Side-chain fit between an antibody Fv and a DUF1844 domain-containing protein

The starting design is an antibody Fv that sits across a helix and adjoining loop of its target, a DUF1844 domain-containing protein from unclassified Theionarchaea. All structures and binding effects described here are computed predictions, not measurements.

The target sequence, possibly one domain of the protein: MSEESTEPVMDFSIYVLNLVTAALYAFGDLGDEKEKDINTAKSIIDILTMLKEKTKGNLTPEEKKILSESIHDMQMRYLKEIKYL

The starting design: VH: QVQLVQSGAEVKKPGSSVKVSCKASGGSINRYFSSWVRQAPGQGLEWMGWILALADMTNYAQKFQGRVIITADESSNTAYMELNSLKSEDTAVYYCAKGSVHPVEDNPWVFTLSLDIWGQGTMVTVSS VL: DIVLTQTPLSLPVSLGDQASISCRSSQSHVYGNAKIVIHWYLQKPGQSPKLLIYKTSNRASGVPDRFSGSGSGTDFTLKISRVEAEDLGVYFCSQSFVTQPITFGAGTKLELK

Computed backbone of the complex, before any changes:
């Protein structure tokens, strides 16, 4: 097991924040009007979903809440984008 | 475009709390980070924290962790900053600012924030 | 936290002078390979700060072309080619990434000598 980490330390919740920001940007929800990249947004949602599976049983209550809410919110935003909602 | 209007000046006693509002018009609070920055008299700018309202995610400066609460209300298009356990050194002008997101190096994981629109500021005076 | 060191802290000028303000960052990268970029703000007396330059060299909307920003690594510069009265005030450099504390330099007061 490696104990080396680069400072500052990236924790799980911060990594989820990066992914949510990237997804929202790809949806065109953040910043100026930009070309939407829905495929990238979907890929990020898939990454978040995979993380939920791989971290099952290994998250703090706060980390689990942040991840679960993020996935739900991004999935709902995706459904709205493809007009299921 | 986006305009930010803050609540009025407040005079507070030590140990009390203050809650400053920042109402946005001309754009949705969900499209940017709402950042809070304060400036003590004659001093520089000090970041307190931000909220990404769309995702209900916050980040606070270590100095204010445990004393600051930043929230947003989508229905009123308003961000709030509450600072608890006030001390005389908390006397400052408190600004809200729109944090606009820019990608860096075409990396889907790295974004910088520019504070491109600022509220007019709210003077909070903490005195006995 | 990323520390930004501005020099000079006070810059007396005559109108029409060229002015140059330095901002030095305590580190050149975040997340291993994401390079630091600098935003510049002007705060005139009694006013809120106003964005001048974002991402090191991009002028914000409505900012005259006499303002230019440059730099890389740890060393960044704001230049004013010909100072006008409306340019007087305090200039702050800043760095900001979504997952890091936002930090500011201490400010540089541009004032008439």
């Amino acid at each position: 097991m490696s104990e080396e980490s680069t400072e500052p330390v990236m924790d799980f919740s911060i990594y989820v924040l990066n992914l949510v920001t990237a997804a929202l940007y790809a949806f065109g929800d953040l910043g100026d009007e930009k070309e939407k990249d829905i495929n990238t947004a979907k890929s990020i949602i898939d990454i978040l979903t995979m993380l939920k599976e791989k971290t099952k049983g290994n998250l703090t209550p706060e980390e689990k809440k942040i991840l679960s809410e993020s996935i739900h919110d991004m999935q709902m935003r995706y459904l709205k984008e493809i007009k299921y909602l | 475009q986006v305009q930010l209007v803050q609540s009025g000046a407040e005079v507070k006693k030590p140990g009390s709390s203050v809650k400053v509002s920042c109402k946005a018009s001309g754009g949705s609070i969900n499209r940017y980070f709402s950042s809070w920055v304060r400036q003590a008299p004659g001093q520089g700018l000090e970041w307190m924290g931000w909220i990404l309202a769309l995702a209900d995610m916050t980040n606070y400066a270590q100095k204010f962790q445990g004393r600051v609460i930043i929230t947003a209300d989508e229905s009123s298009n308003t961000a709030y900053m509450e600072l608890n356990s006030l001390k005389s050194e908390d006397t400052a002008v408190y600004y809200c600012a729109k944090g606009s997101v820019h990608p860096v190096e075409d990396n889907p994981w790295v974004f910088t924030l520019s504070l491109d629109i600022w509220g007019q500021g709210t003077m909070v005076t903490v005195s006995s | 936290d990323i520390v930004l060191t501005q020099t000079p802290l006070s810059l007396p000028v005559s109108l029409g002078d060229q002015a140059s303000i330095s901002c030095r960052s305590s580190q050149s990268h975040v997340y291993g390979n994401a390079k630091i970029v600098i935003h510049w703000y002007l705060q005139k007396p009694g006013q809120s700060p106003k964005l001048l330059i974002y991402k090191t060299s991009n002028r914000a909307s409505g900012v005259p072309d006499r303002f230019s920003g440059s730099g890389s690594g740890t060393d960044f510069t704001l230049k004013i080619s010909r100072v006008e009265a409306e340019d007087l005030g305090v200039y702050f450099c800043s760095q900001s990434f979504v997952t890091q504390p936002i930090t500011f330099g201490a400010g540089t007061k541009l004032e008439l000598k």

Numbering is sequential along each chain. Binder residues carry the label VH or VL, and unlabelled residues belong to the target.

CDR-H3 covers much of the helix, with VH W109 against L19, VH F111 against T21, A22 and Y25, and VH P103 against Y25. CDR-H2 meets L17 and L24, while VH R31 in CDR-H1 hydrogen-bonds to the loop beyond. The VL domain lies toward the other end of the helix, touching M10, I14, L17 and N18. This design is the first template, and any design that improves on the template replaces it.

The first design carries VH V101F, at a CDR-H3 valine that rests against L30 in the target loop. Predicted affinity is essentially unchanged. The phenylalanine keeps L30 and also reaches T21 and Y25, so there seems to be room for a ring but little reward for it. The valine stays.

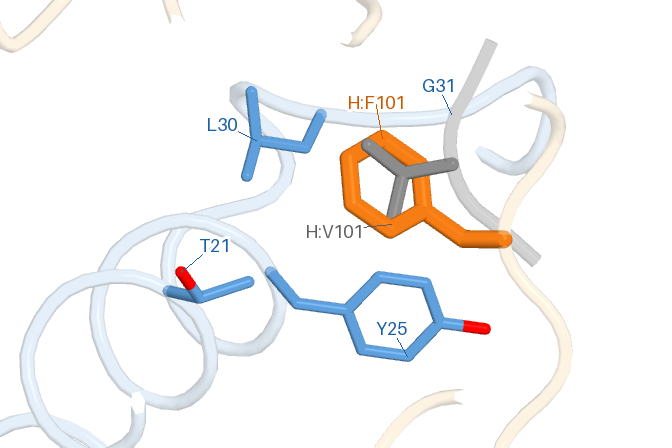
VH V101F beside target T21, Y25, L30 and G31, with the old side chain in gray, the new one in orange and target residues in blue. The close-ups each come from a single predicted structure, whose polar contacts are dashed; only those that persist from model to model count as bonds in the text.

VH L52F/A55L enlarges two CDR-H2 residues: the leucine grazes T21, L24 and L30, and the alanine grazes V20. The pair comes out behind in the prediction and is dropped. Both new side chains meet L17 and V20, and VH L55 reaches S70, but the pose shifts. VH L54 trades L24 for D73, and VH R31 loses its hydrogen bond to G28. The combined bulk may push the Fv out of a better seating.

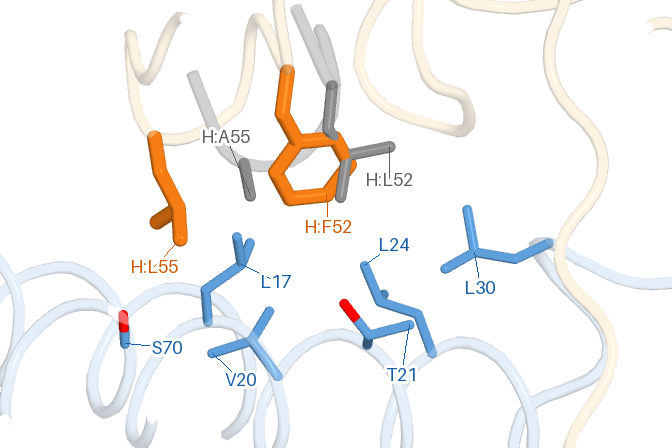
VH L52F/A55L with target L17, V20, T21, L24, L30 and S70.

VH F111L replaces the CDR-H3 ring that lies over T21, A22 and Y25. The modelled interface improves greatly, and this design becomes the template. Leucine retains T21 and A22 but gives up Y25, which VH V101 now contacts, while VH P108 settles against T40. A smaller hydrophobic side chain probably fits this part of the helix better and lets the rest of CDR-H3 close in.

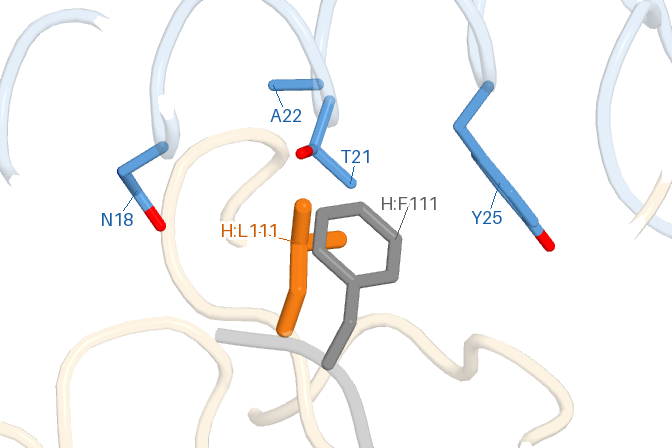
VH F111L with target N18, T21, A22 and Y25.

Nearby, VH W109Y changes a tryptophan that, in the template, lies against L19, I44 and I47 and hydrogen-bonds through its backbone to N18. Predicted affinity rises, and the edit is carried forward. Tyrosine preserves all these contacts. In addition, VH V101 gains T21, and VL Y31 touches and hydrogen-bonds to N18. The smaller ring may cover the same hydrophobic patch while allowing other residues a closer approach.

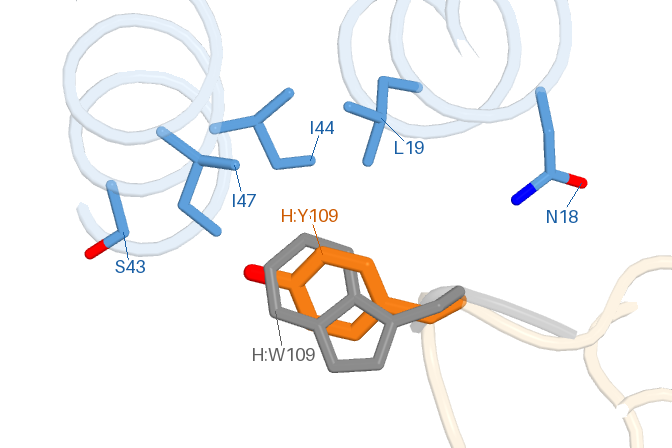
VH W109Y among target N18, L19, S43, I44 and I47.

In VH R31S/H102N, the outgoing arginine hydrogen-bonds to the G28 backbone and leans on D29, whereas the CDR-H3 histidine has no lasting target contact. The design comes out level in the prediction, so the template stands. Serine makes a backbone-to-backbone hydrogen bond with G31, and the asparagine remains unengaged. VL Y31 moves from N18 to M10, and VL V98 also leaves N18. The arginine side chain appears replaceable, at least in this pairing.

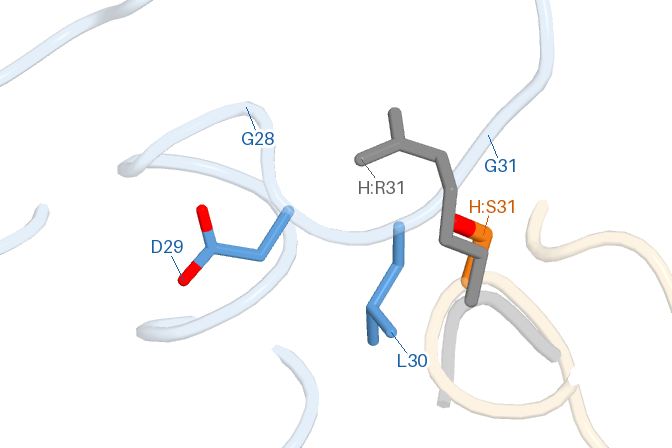
VH R31S beside target G28, D29, L30 and G31.

VH P103F puts an aromatic residue in place of the CDR-H3 proline that rests on Y25. The edit is predicted to destabilize the complex severely and is discarded. Phenylalanine still touches Y25, but VH V101 loses T21 and VL Y31 no longer lies snugly against N18. Proline restricts its own backbone, so it may hold the loop in a shape that a bulkier, more flexible residue cannot maintain.

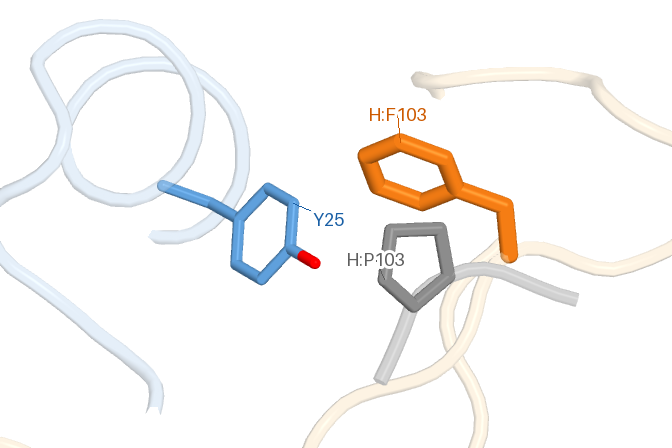
VH P103F next to target Y25.

VH R31L exchanges the arginine at G28 and D29 for a hydrophobic side chain. This design is predicted to bind more weakly and is set aside. Leucine only brushes D29, L30 and G31. Elsewhere, VH M57 gains V16, and VL Y31 leaves N18 for M10. A plausible cause is that leucine offers no polar side-chain partner to a loop rich in acidic groups and exposed backbone.

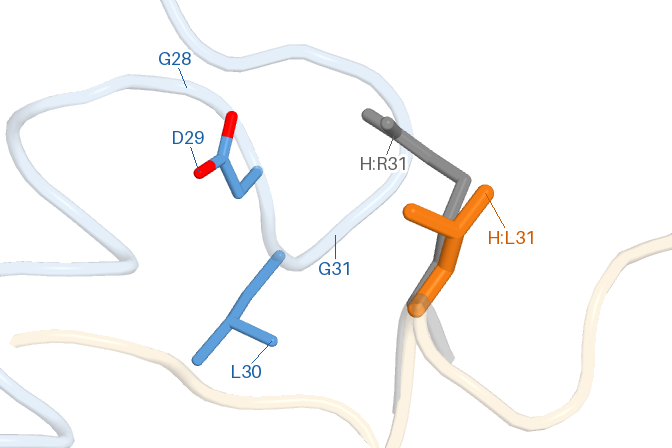
VH R31L with the target loop from G28 to G31.

VH R31H places an imidazole ring where the arginine bonds to G28 and touches D29. Predicted affinity falls, and arginine is retained. Histidine forms the backbone hydrogen bond with G31, and VL Y31 again trades N18 for M10. The serine-containing design shows these same changes without penalty, so the contacts do not explain the loss.

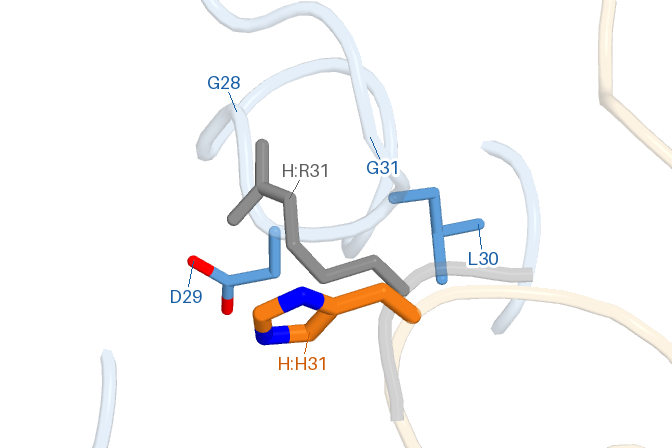
VH R31H alongside target G28, D29, L30 and G31.

The next design, VH F33V/VL Y31Q, removes a ring from each chain. The CDR-H1 phenylalanine touches T21, and the CDR-L1 tyrosine touches and hydrogen-bonds to N18. Together the edits are predicted to stabilize the complex, and both enter the template. The valine makes no persistent contact and the glutamine only skims N18, but VH L52 now presses against T21 and L24, and VH L54 reaches D29. Removing bulk may let CDR-H2 sit closer, although neither edit can be credited alone.

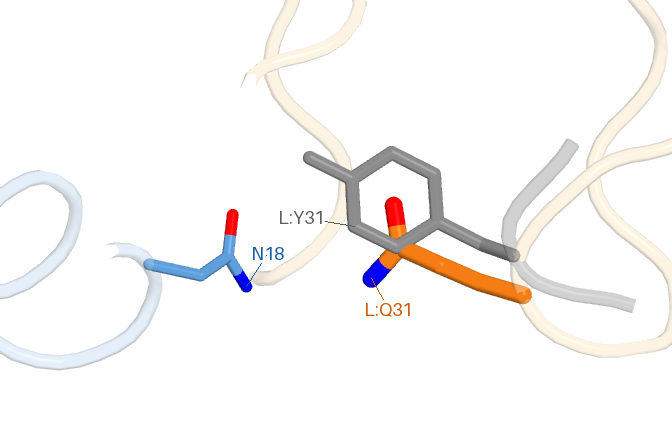
VL Y31Q next to target N18.

VH L52W/P108D alters the leucine now seated on T21, L24 and L30, along with the CDR-H3 proline that touches T40. The design comes out far behind in the prediction and is not kept. It yields no reliable binding geometry, so its contacts cannot be read. Tryptophan might crowd the helix, or aspartate might loosen CDR-H3 and bring a charge into the interface, but both ideas are conjecture.

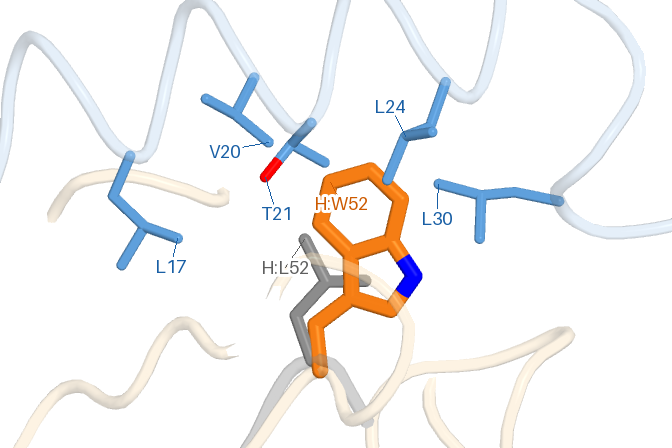
VH L52W laid onto the template's pose, with target L17, V20, T21, L24 and L30.

VH R31K conserves the charge of an arginine that now lies against D29 and hydrogen-bonds to the backbone of G28, D29 and G31. Predicted affinity holds steady, and the template is unchanged. Lysine keeps only the backbone-to-backbone bond with G31. The arginine's side-chain bonds may be worth little on balance, as is common where water competes for the same groups.

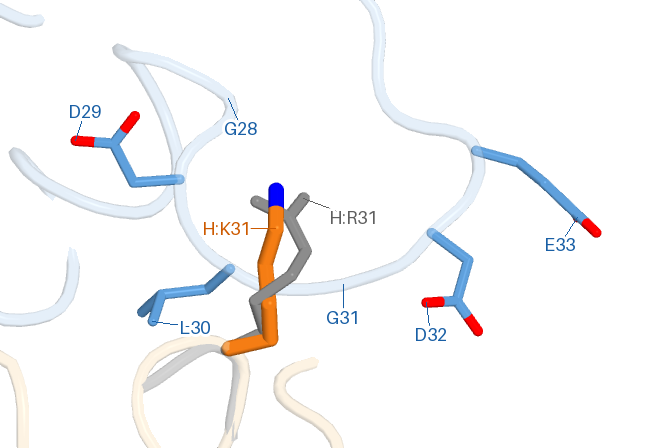
VH R31K with the target segment from G28 to E33.

With VH R31P, the same arginine, bonded to G28, D29 and G31, gives way to a rigid ring. The modelled interface deteriorates, and the edit is dropped. The backbone bond with G31 survives, and VL V98 gains L17. Since lysine sheds the same contacts without cost, the likelier fault is proline's nonpolar ring or its constraint on the CDR-H1 backbone.

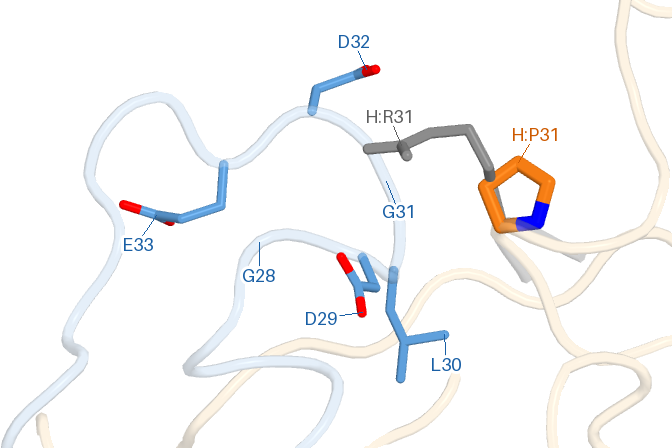
VH R31P beside target residues G28 to E33.

VH Y109L/VL I36M changes the tyrosine covering L19, I44 and I47, together with a CDR-L1 isoleucine that has no regular target contact. The design is predicted to bind about as tightly as the template, which stays. Leucine keeps I44 and the backbone bond to N18 but loses L19 and I47, and the methionine finds no steady partner. An aromatic ring may therefore be dispensable here, though compensation by the VL edit cannot be excluded.

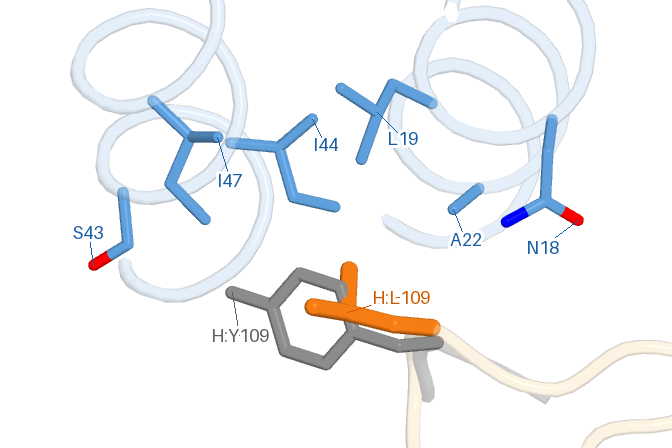
VH Y109L among target N18, L19, A22, S43, I44 and I47.

VH L54F/L111M replaces two leucines, the first against L24 and D29, the second against T21 and A22. Predicted affinity falls, so both leucines remain. The new residues keep those partners, and methionine adds Y25 and a backbone hydrogen bond to N18. VL V98 gains L17, but VH L52 loses T21, VH N59 loses L17, and VH R31 loses its bond to D29. The longer side chains may disturb the surrounding fit, with the share of each unknown.

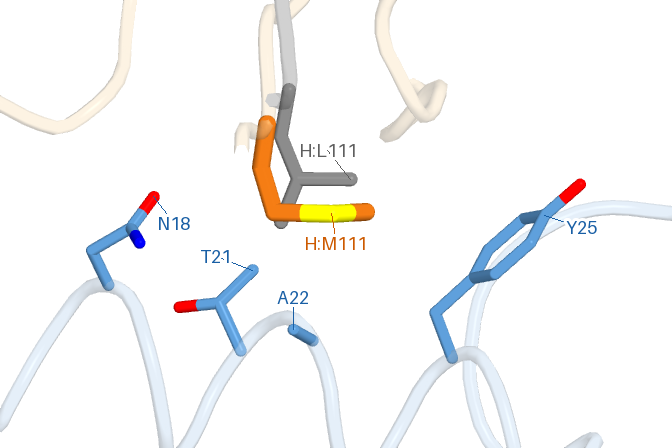
VH L111M with target N18, T21, A22 and Y25.

VH R31D reverses the charge of the arginine that engages G28, D29 and G31. The modelled interface is neither better nor worse, and the edit is not adopted. Aspartate retains just the backbone bond with G31. That an acid is tolerated beside this acidic loop suggests that polarity and shape matter more here than the sign of the charge.

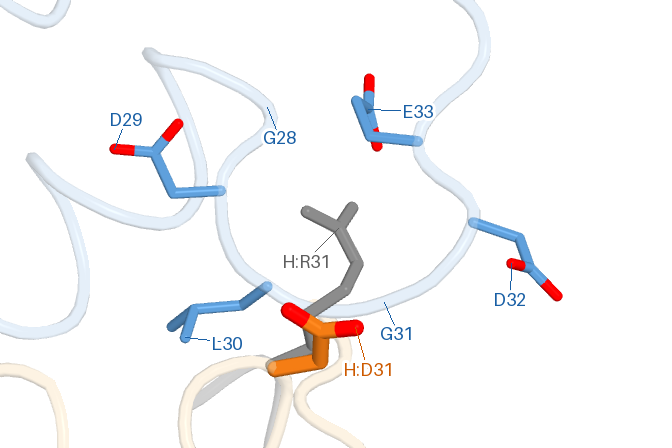
VH R31D alongside target residues G28 to E33.

VH L54F/VL V98L enlarges the CDR-H2 leucine at L24 and D29 and the CDR-L3 valine at N18. The design is predicted to bind much more weakly and is discarded. Phenylalanine touches only L24, and the new VL leucine meets T21 instead of N18. VH L52 gains L17 as VH N59 loses it. Crowding is a reasonable inference. Both designs containing VH L54F fall behind, but neither isolates it.

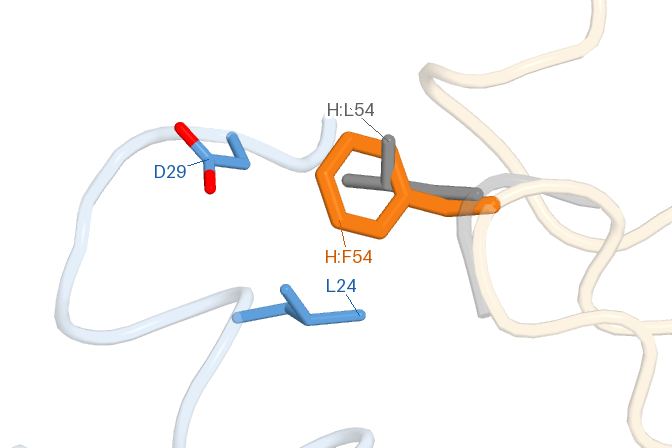
VH L54F with target L24 and D29.

VL Q31K adds a positive charge at the CDR-L1 glutamine that skims N18. Predicted affinity scarcely moves, and glutamine stays. Lysine makes only glancing contact with Y15, which suggests that either polar side chain contributes little from this edge of the site.

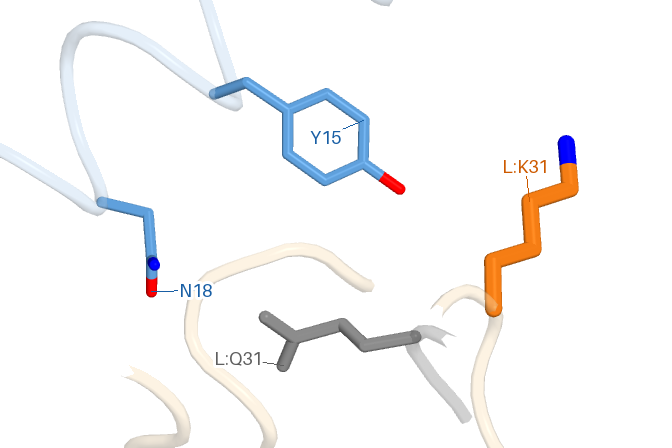
VL Q31K near target Y15 and N18.

The best design overall is the template carrying VH F33V/W109Y/F111L and VL Y31Q. It is predicted to bind far more tightly than the starting design, and its interface is modelled with confidence.

Its sequence: VH: QVQLVQSGAEVKKPGSSVKVSCKASGGSINRYVSSWVRQAPGQGLEWMGWILALADMTNYAQKFQGRVIITADESSNTAYMELNSLKSEDTAVYYCAKGSVHPVEDNPYVLTLSLDIWGQGTMVTVSS VL: DIVLTQTPLSLPVSLGDQASISCRSSQSHVQGNAKIVIHWYLQKPGQSPKLLIYKTSNRASGVPDRFSGSGSGTDFTLKISRVEAEDLGVYFCSQSFVTQPITFGAGTKLELK

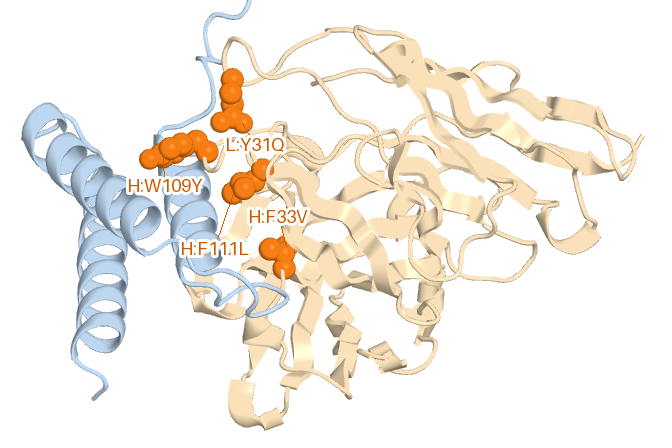
The whole final complex, with the target in pale blue, the binder in pale orange and side chains that differ from the start as orange spheres.

The predictions favor a close fit of moderately sized hydrophobic side chains along the target helix from L17 to Y25. In CDR-H3, that means leucine at VH 111 over T21 and A22, the clearest single gain, and proline at VH 103 against Y25. VH 109 covers L19, I44 and I47 and bonds through its backbone to N18. Tyrosine does better there than tryptophan, and leucine may suffice. VH 101 accepts valine or phenylalanine, and VH P108 rests on T40.

In CDR-H2, the favored arrangement keeps leucines at VH 52 and VH 54 around L24, with VH W50, VH M57 and VH N59 on L17. VL V98 and VL T99 meet N18, and the smaller residues at VH 33 and VL 31 help as a pair. Facing the target loop, VH 31 suits a small or flexible polar residue of any charge, whereas leucine, histidine and proline do worse.

The predictions argue against replacing VH P103 with a bulky ring and against enlarging CDR-H2 side chains, although the latter evidence comes entirely from paired edits. On this surface, a side chain that touches more of the target often does no better than one that leaves its neighbors room to settle.